# Fitting an antibody to the loop and strands of a Big-1 domain protein

The surface this antibody covers is a glycine-rich loop, carrying a phenylalanine and a valine, together with neighbouring strands that bear several charged side chains. It belongs to a bacterial Big-1 domain-containing protein, and the binder is an Fv, a pair of heavy-chain and light-chain variable domains.

Target sequence: MVTVKVVWRDTGKPVKGSRVAIGFDGFTRGVTDSEYTDEDGEAHFDAEPGTGEVYVDGSTKHRGRISGRIVVYI

Starting antibody: VH: EVQLQQSGVELVRAGSSVKMSCKASGYTVTDHPMNWVKQRPGQGLEWIGYNDPAEDDITYNEKFKGKTTLTVDKSSNTAYMQLRSLTSEDSAVYFCARVPGDRGWDGFKYWGQGTTLTVSS VL: DIQMTQIPSSLSASLGDRVSISCRASQDIVNTLNWYQQKPDGTIKLLIYFANRLASGVPSRFSGSGSGTDYSLTISNLEQEDIATYFCQQARNIRFTFGGGTKLEIK

Folding the sequences together gives this model.
Amino acid sequence: MVTVKVVWRDTGKPVKGSRVAIGFDGFTRGVTDSEYTDEDGEAHFDAEPGTGEVYVDGSTKHRGRISGRIVVYI
Amino acid sequence: EVQLQQSGVELVRAGSSVKMSCKASGYTVTDHPMNWVKQRPGQGLEWIGYNDPAEDDITYNEKFKGKTTLTVDKSSNTAYMQLRSLTSEDSAVYFCARVPGDRGWDGFKYWGQGTTLTVSS
Amino acid sequence: DIQMTQIPSSLSASLGDRVSISCRASQDIVNTLNWYQQKPDGTIKLLIYFANRLASGVPSRFSGSGSGTDYSLTISNLEQEDIATYFCQQARNIRFTFGGGTKLEIK
Repeated sequence: MVTVKVVWRDTGKPVKGSRVAIGFDGFTRGVTDSEYTDEDGEAHFDAEPGTGEVYVDGSTKHRGRISGRIVVYI
Repeated sequence: EVQLQQSGVELVRAGSSVKMSCKASGYTVTDHPMNWVKQRPGQGLEWIGYNDPAEDDITYNEKFKGKTTLTVDKSSNTAYMQLRSLTSEDSAVYFCARVPGDRGWDGFKYWGQGTTLTVSS
Repeated sequence: DIQMTQIPSSLSASLGDRVSISCRASQDIVNTLNWYQQKPDGTIKLLIYFANRLASGVPSRFSGSGSGTDYSLTISNLEQEDIATYFCQQARNIRFTFGGGTKLEIK
């Protein structure tokens, strides 16, 4: 389970309705389905931990280890 | 600098086989999957398959299973594609191509120059 | 397999023009859409990857946009060297597929 929380950079408030996906390293691993953030700004992924990138509305917001809970700012 | 140098033009008879090469430089050929792409005149690009020696994984587009054999020779740092039972439908330009890193969706940054195959009856 | 529909199949434009090429996937490809340029001599070059990322060495007059199933390549301020055939390619899964191509000519 990986959780991505999206917050506004200037307010720290959660962002609802952002489209989130995770691209994991590895030639065959691929990109997760898109998930939209909920009222708490969270999107949840049934994925094994790994390294890669987190995309929010098509922009890279995180690069590195992806496990547990990740907070990203837009 | 990564470069892919392909073998030259092939003119072969229908019913025969051909083996074309893609010599890698700037990296070890077994470290990254090698992809192959077909381009017939008047048609676009078709992905044929890849050979990933590090994972012992050779995967073909279903359309090319039985037609195609992909191999790699580490000692010469060269990838090969063999086509068998050639027909005029196999006349095309064939490319080898590689993504730049560890992700299949990063696009093929490195391309060979192409090998033109002409199959005569 | 994910089918890629690319339009138009050919395009004629003038130097300095802004042109756009459309690519539609048969299902959501989550921005895993790449654009290639094939010059008249047959050489192929990656222009755009992940829908909108400019490949190294590619002029900024090339740009990509779109999401989901609908993507486009835009060439601003068209130059003579842009005479080529352009292909989109999905990479959502390993069974890569390409659009049918767009041949660009300068009139």

Residues are numbered sequentially along each chain, without an antibody numbering scheme. Nothing here is measured in a lab: every structure and every effect comes from computation. Each candidate adds one mutation to the parent sequence, the best design so far, and is compared with it.

## The CDR3 loops and CDR-L2

Q: What does light-chain N93R do in CDR-L3?

A: Predicted binding is about the same, so the parent sequence stays. N93 has no steady contact, while the arginine forms a salt bridge with the target's D33. Elsewhere, heavy-chain Y50 reaches target T28, but light-chain R53 loses its bridge to target E53 and light-chain I94 leaves target F27. These changes may cancel out.

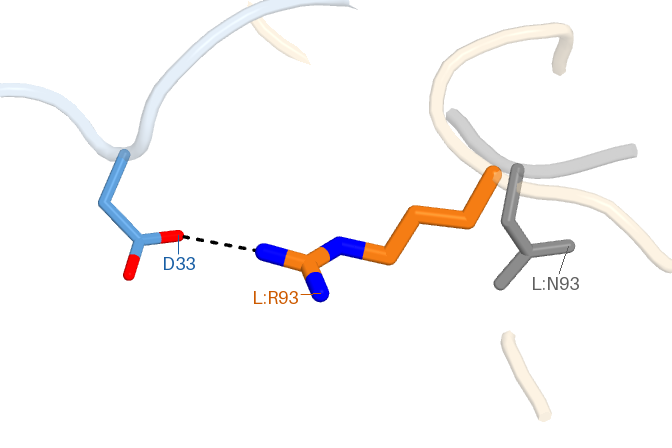
Light-chain N93R near target D33, with the old side chain gray, the new one orange and target residues blue. Only one of the repeated predictions is pictured each time, with dashes for its possible hydrogen bonds; the discussion ignores those that don't recur across predictions.

Q: How does heavy-chain W105Y fare in CDR-H3?

A: It is expected to help, and it joins the parent sequence. Tryptophan lies against the target's G23, F24, G30 and V31. Tyrosine still rests on G23, G30 and V31, and hydrogen-bonds to the backbone of G23 and F24. Glycines leave the backbone accessible, which may suit a smaller, more polar ring.

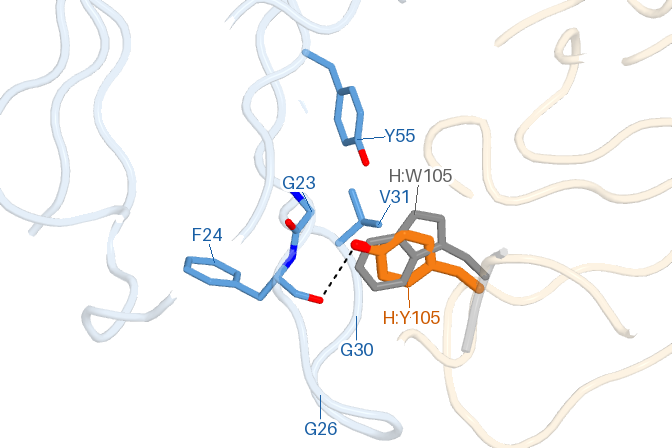
Heavy-chain W105Y among target G23, F24, G30 and V31.

Q: What happens with light-chain R53G in CDR-L2?

A: The calculation disfavors it. Arginine hydrogen-bonds to the target's T60, and glycine makes no steady contact. Reaching this strand probably takes a long side chain.

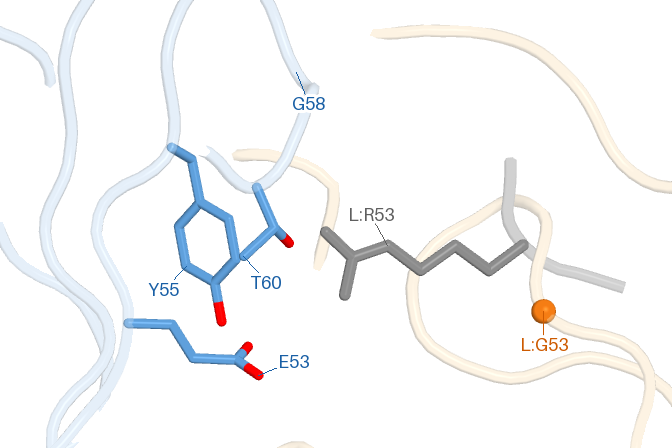
Light-chain R53G near target E53, G58 and T60.

Q: And heavy-chain Y105H?

A: The prediction is essentially unchanged, and tyrosine stays. Histidine keeps contact with the target's G23 and V31 but gives up G30 and the backbone hydrogen bonds, while heavy-chain R103 gains a salt bridge to target D25. Either that bridge compensates, or ring size matters more here than the hydrogen bonds.

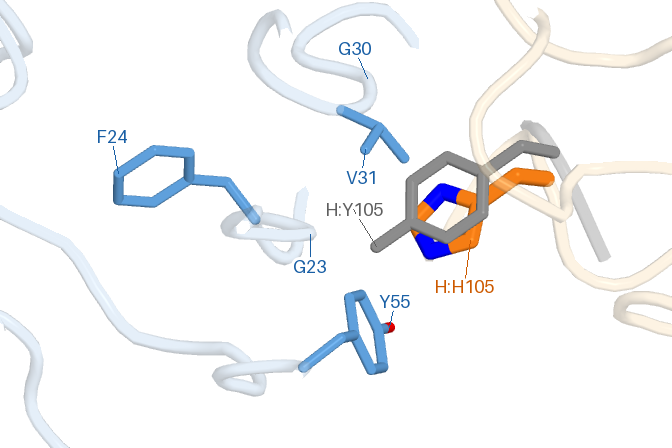
Heavy-chain Y105H beside target G23, F24 and V31.

## CDR-L1 and the CDR3 loops

Q: What comes of light-chain N31D in CDR-L1?

A: The predicted gain is large, and the mutation is carried forward. Asparagine only grazes the target's R19, whereas aspartate forms a salt bridge with it. The two side chains are nearly the same size, so the negative charge is the likely cause. Light-chain R53 also gains a hydrogen bond to the backbone of target G58.

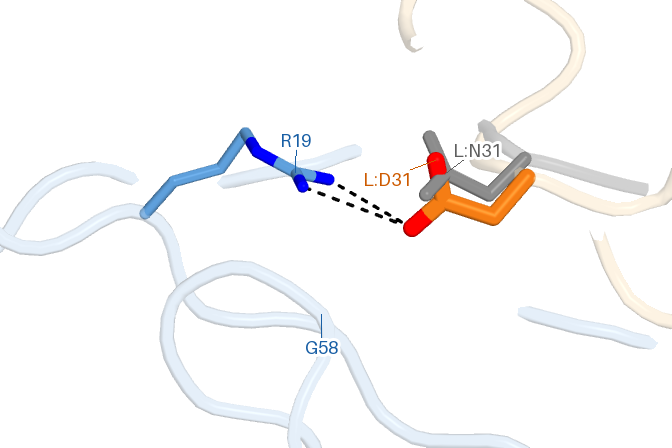
Light-chain N31D with target R19 and G58.

Q: How does light-chain I94G in CDR-L3 compare?

A: This candidate is predicted to bind more weakly. Isoleucine presses against the target's F27 and T28, which glycine hardly reaches. The cost probably comes from uncovering part of the nonpolar F27 ring.

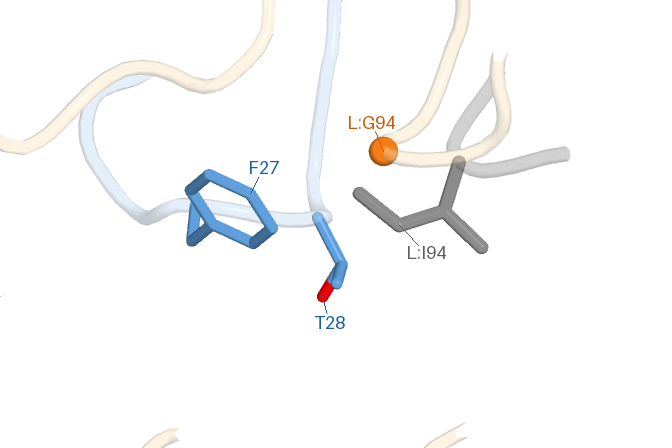
Light-chain I94G beside target F27 and T28.

Q: What about light-chain V30I in CDR-L1?

A: It is expected to hurt badly. Both valine and isoleucine sit against the target's V31, so the contacts do not explain the result. There may be no room for even one more carbon.

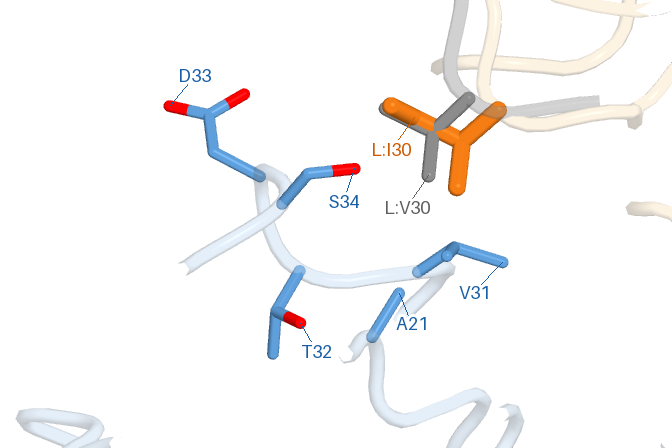
Light-chain V30I near target A21, V31 and D33.

Q: What is the effect of heavy-chain R103F in CDR-H3?

A: Predicted binding is weaker. Arginine lies along the target's D25 and forms a salt bridge with E53, although it also sits near the positive R63. Phenylalanine touches target F24, D25 and E53 but cannot pair with either acid.

Nearby, heavy-chain Y105 loses its backbone hydrogen bonds and its contact with target V31, and bonds to target Y55 instead. Light-chain R92 settles against that same V31. Both the missing bridge and this rearrangement could contribute.

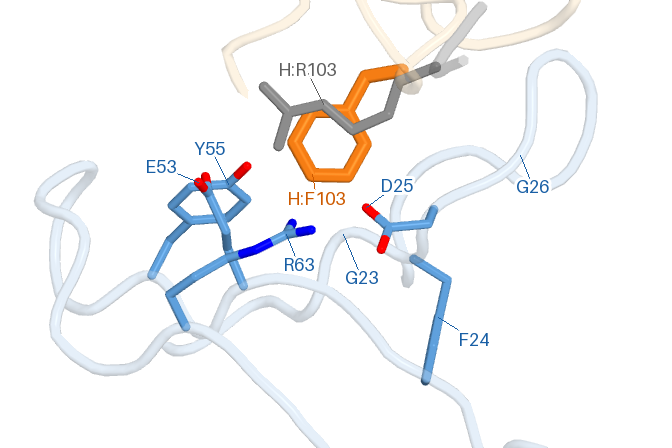
Heavy-chain R103F among target F24, D25, E53 and R63.

Q: Where does light-chain D31F lead?

A: To a large predicted loss. The salt bridge with the target's R19 gives way to contact with G58, and light-chain R53 loses its hydrogen bond there. Two other bridges appear, light-chain D28 to target R19 and light-chain R53 to target E53, but they apparently cannot replace an acid at position 31.

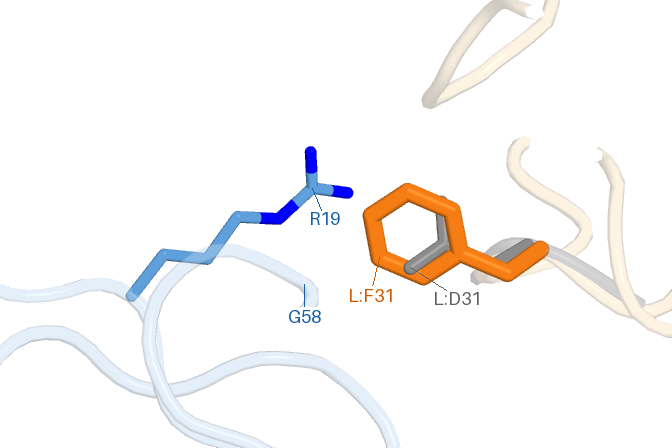
Light-chain D31F with target R19 and G58.

Q: How does light-chain R92Q in CDR-L3 turn out?

A: It is strongly disfavored by the calculation. Arginine hydrogen-bonds to the backbone of the target's V31 and pairs with D33, a salt bridge that neutral glutamine cannot make. The candidate has no reliably modelled binding position, so its new contacts are unknown.

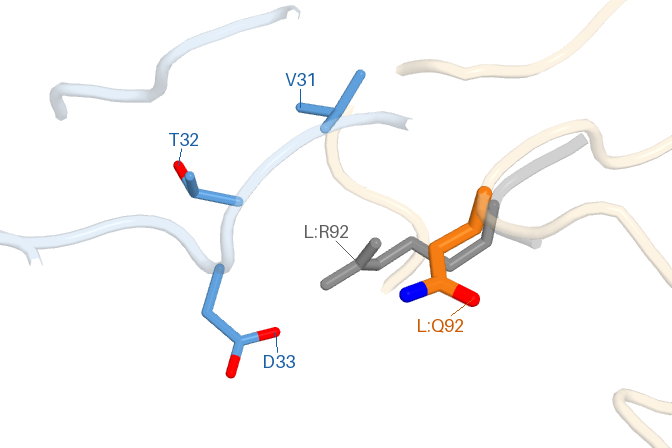
Light-chain R92Q, overlaid on the parent sequence's pose, near target V31, T32 and D33.

Q: What does light-chain V30Y do?

A: Predicted binding is much weaker. Valine rests on the target's V31, but tyrosine lies against D33 and S34 instead. Light-chain F50 picks up contact with target V31, and light-chain R53 loses its bond to target G58. Together with the isoleucine result, this suggests a space that fits nothing larger than valine.

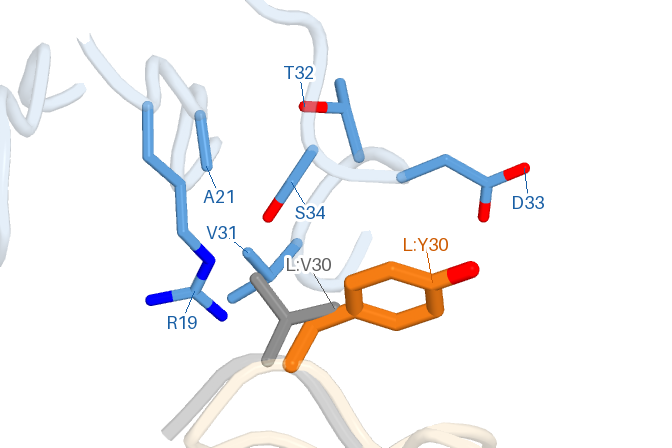
Light-chain V30Y near target V31, D33 and S34.

## Around the target's F27 and the flanking strands

Q: What follows from heavy-chain G104S in CDR-H3?

A: This candidate is predicted to bind more tightly and becomes the parent sequence. Glycine makes a backbone-to-backbone hydrogen bond with the target's F27. Serine also bonds to that backbone and adds close contact with the residue, although light-chain F96 loses touch with it. A small side chain may fill a gap here or steady the loop.

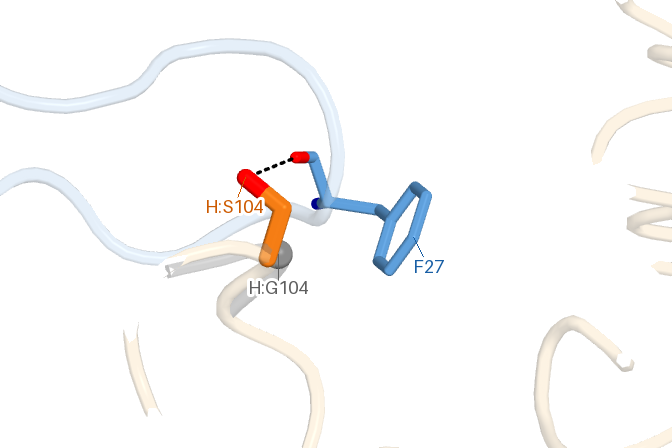
Heavy-chain G104S beside target F27.

Q: With heavy-chain S104 in place, how does light-chain I94G fare?

A: It is again expected to hurt. Isoleucine's contact with the target's F27 shrinks to a graze. Light-chain F96 returns to F27, but that seems a poor substitute.

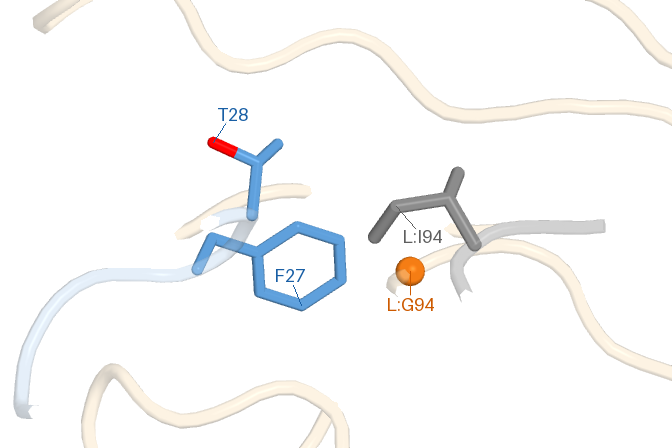
Light-chain I94G with target F27 and T28.

Q: And light-chain D31F in this background?

A: The calculation again strongly disfavors it. This time phenylalanine lies against both the target's R19 and G58, and light-chain R53 gains contact with target Y55. Touching R19 appears to be worth much less than pairing with its charge.

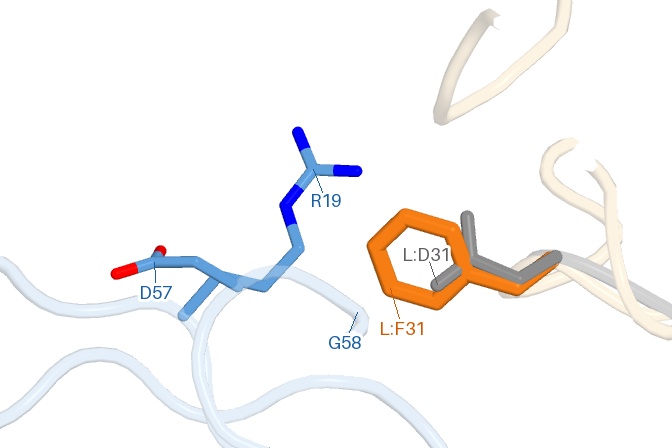
Light-chain D31F near target R19, D57 and G58.

Q: What happens with light-chain R53Y?

A: The result is a predicted loss. Arginine hydrogen-bonds to the target's T60 and the backbone of G58. Tyrosine bonds to T60, including its backbone, but not to G58. Since glycine is also disfavored, arginine's flexible reach or positive charge may be what counts.

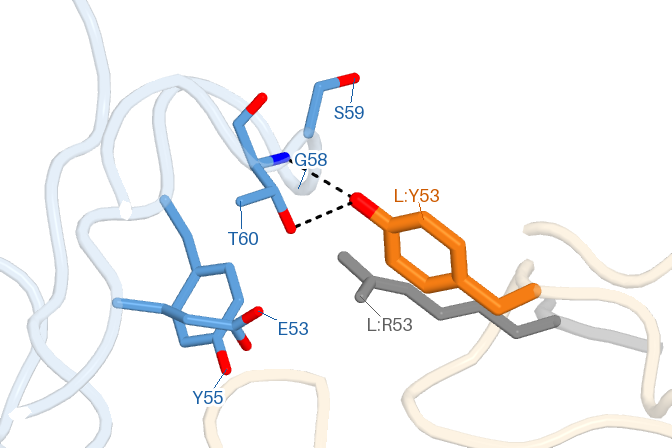
Light-chain R53Y along target G58, S59 and T60.

Q: How does heavy-chain Y50H in CDR-H2 compare?

A: It is predicted to bind more weakly. Both rings contact the target's F27, so the contacts offer no clear reason. The smaller, more polar histidine may cover a phenylalanine less well.

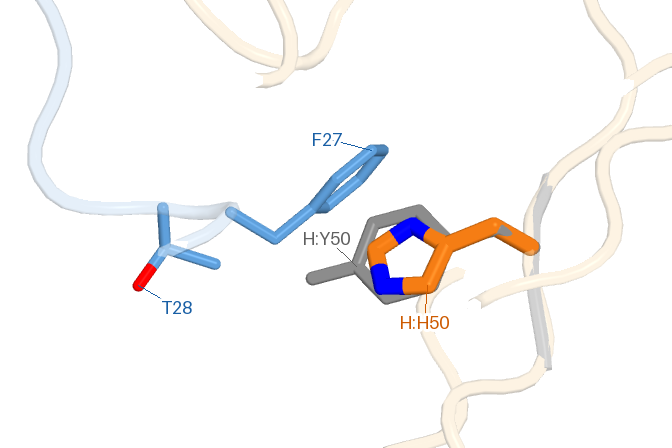
Heavy-chain Y50H beside target F27 and T28.

Q: What is the effect of light-chain D31G?

A: Predicted binding falls sharply. The salt bridge with the target's R19 disappears, glycine makes no steady contact, and light-chain R53 loses its bond to target G58. Asparagine, phenylalanine and glycine all trail aspartate by a wide margin, which points to charge more than size.

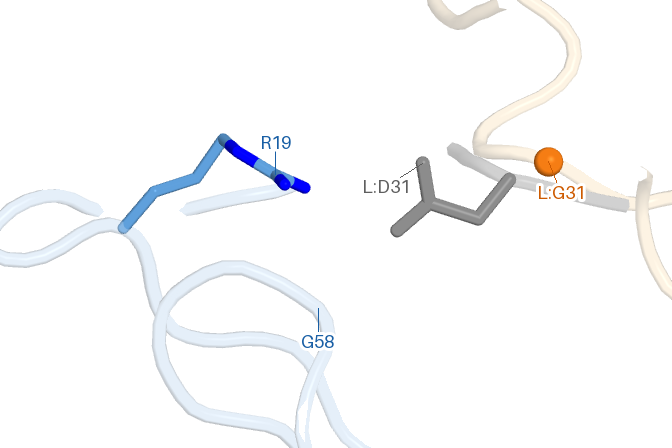
Light-chain D31G near target R19 and G58.

Q: What about light-chain R92L?

A: It is disfavored by the calculation. Leucine only brushes the target's V31, giving up arginine's backbone hydrogen bond and the bridge to D33. Light-chain F96 regains target F27, while light-chain R53 loses target G58. As with glutamine, removing the positive charge is the likely cost.

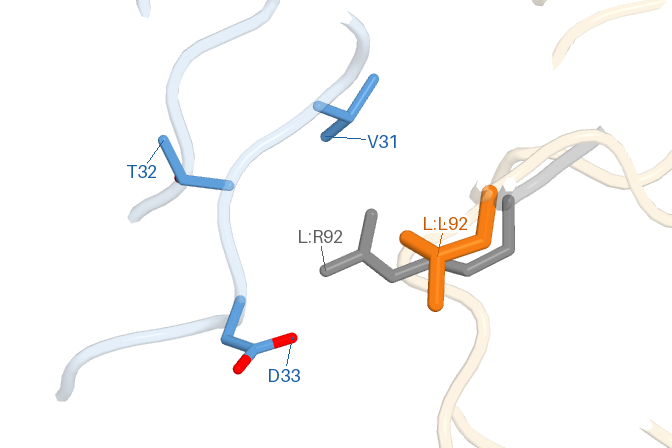
Light-chain R92L near target V31, T32 and D33.

## What this target wants

The best design carries heavy-chain G104S and W105Y with light-chain N31D. It is predicted to bind much more tightly than the starting antibody, with a confidently modelled interface.

Final antibody: VH: EVQLQQSGVELVRAGSSVKMSCKASGYTVTDHPMNWVKQRPGQGLEWIGYNDPAEDDITYNEKFKGKTTLTVDKSSNTAYMQLRSLTSEDSAVYFCARVPGDRSYDGFKYWGQGTTLTVSS VL: DIQMTQIPSSLSASLGDRVSISCRASQDIVDTLNWYQQKPDGTIKLLIYFANRLASGVPSRFSGSGSGTDYSLTISNLEQEDIATYFCQQARNIRFTFGGGTKLEIK

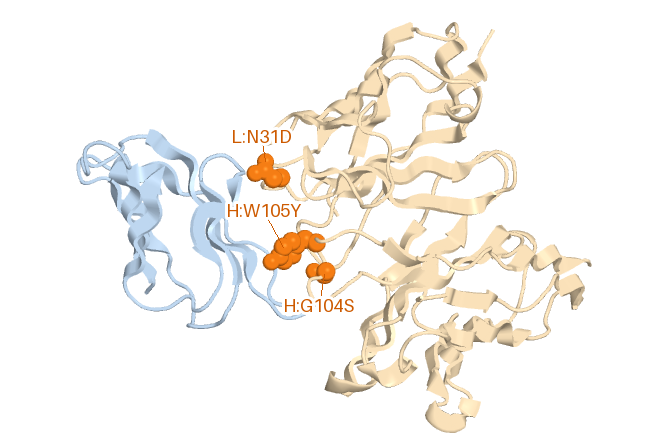
The final complex, with the target pale blue, the binder pale orange and side chains that differ from the start as orange spheres.

The predictions favor complementary charges at specific positions: light-chain D31 against target R19, light-chain R92 against target D33, and heavy-chain R103 against target E53. Light-chain 53 also does best as arginine, reaching target G58 and T60.

In the loop, they favor enclosing target F27 with aromatic heavy-chain Y50, small heavy-chain S104 and nonpolar light-chain I94. Heavy-chain P33, V99 and D102 also contact it but remain untested. Heavy-chain 105 suits tyrosine, with histidine about equal, and light-chain 30 suits a compact valine against target V31.

The calculations argue against neutralizing those charged positions, enlarging light-chain V30, or trimming the side chains around target F27. An extra arginine at light-chain 93 brings no predicted benefit, even though it forms a salt bridge.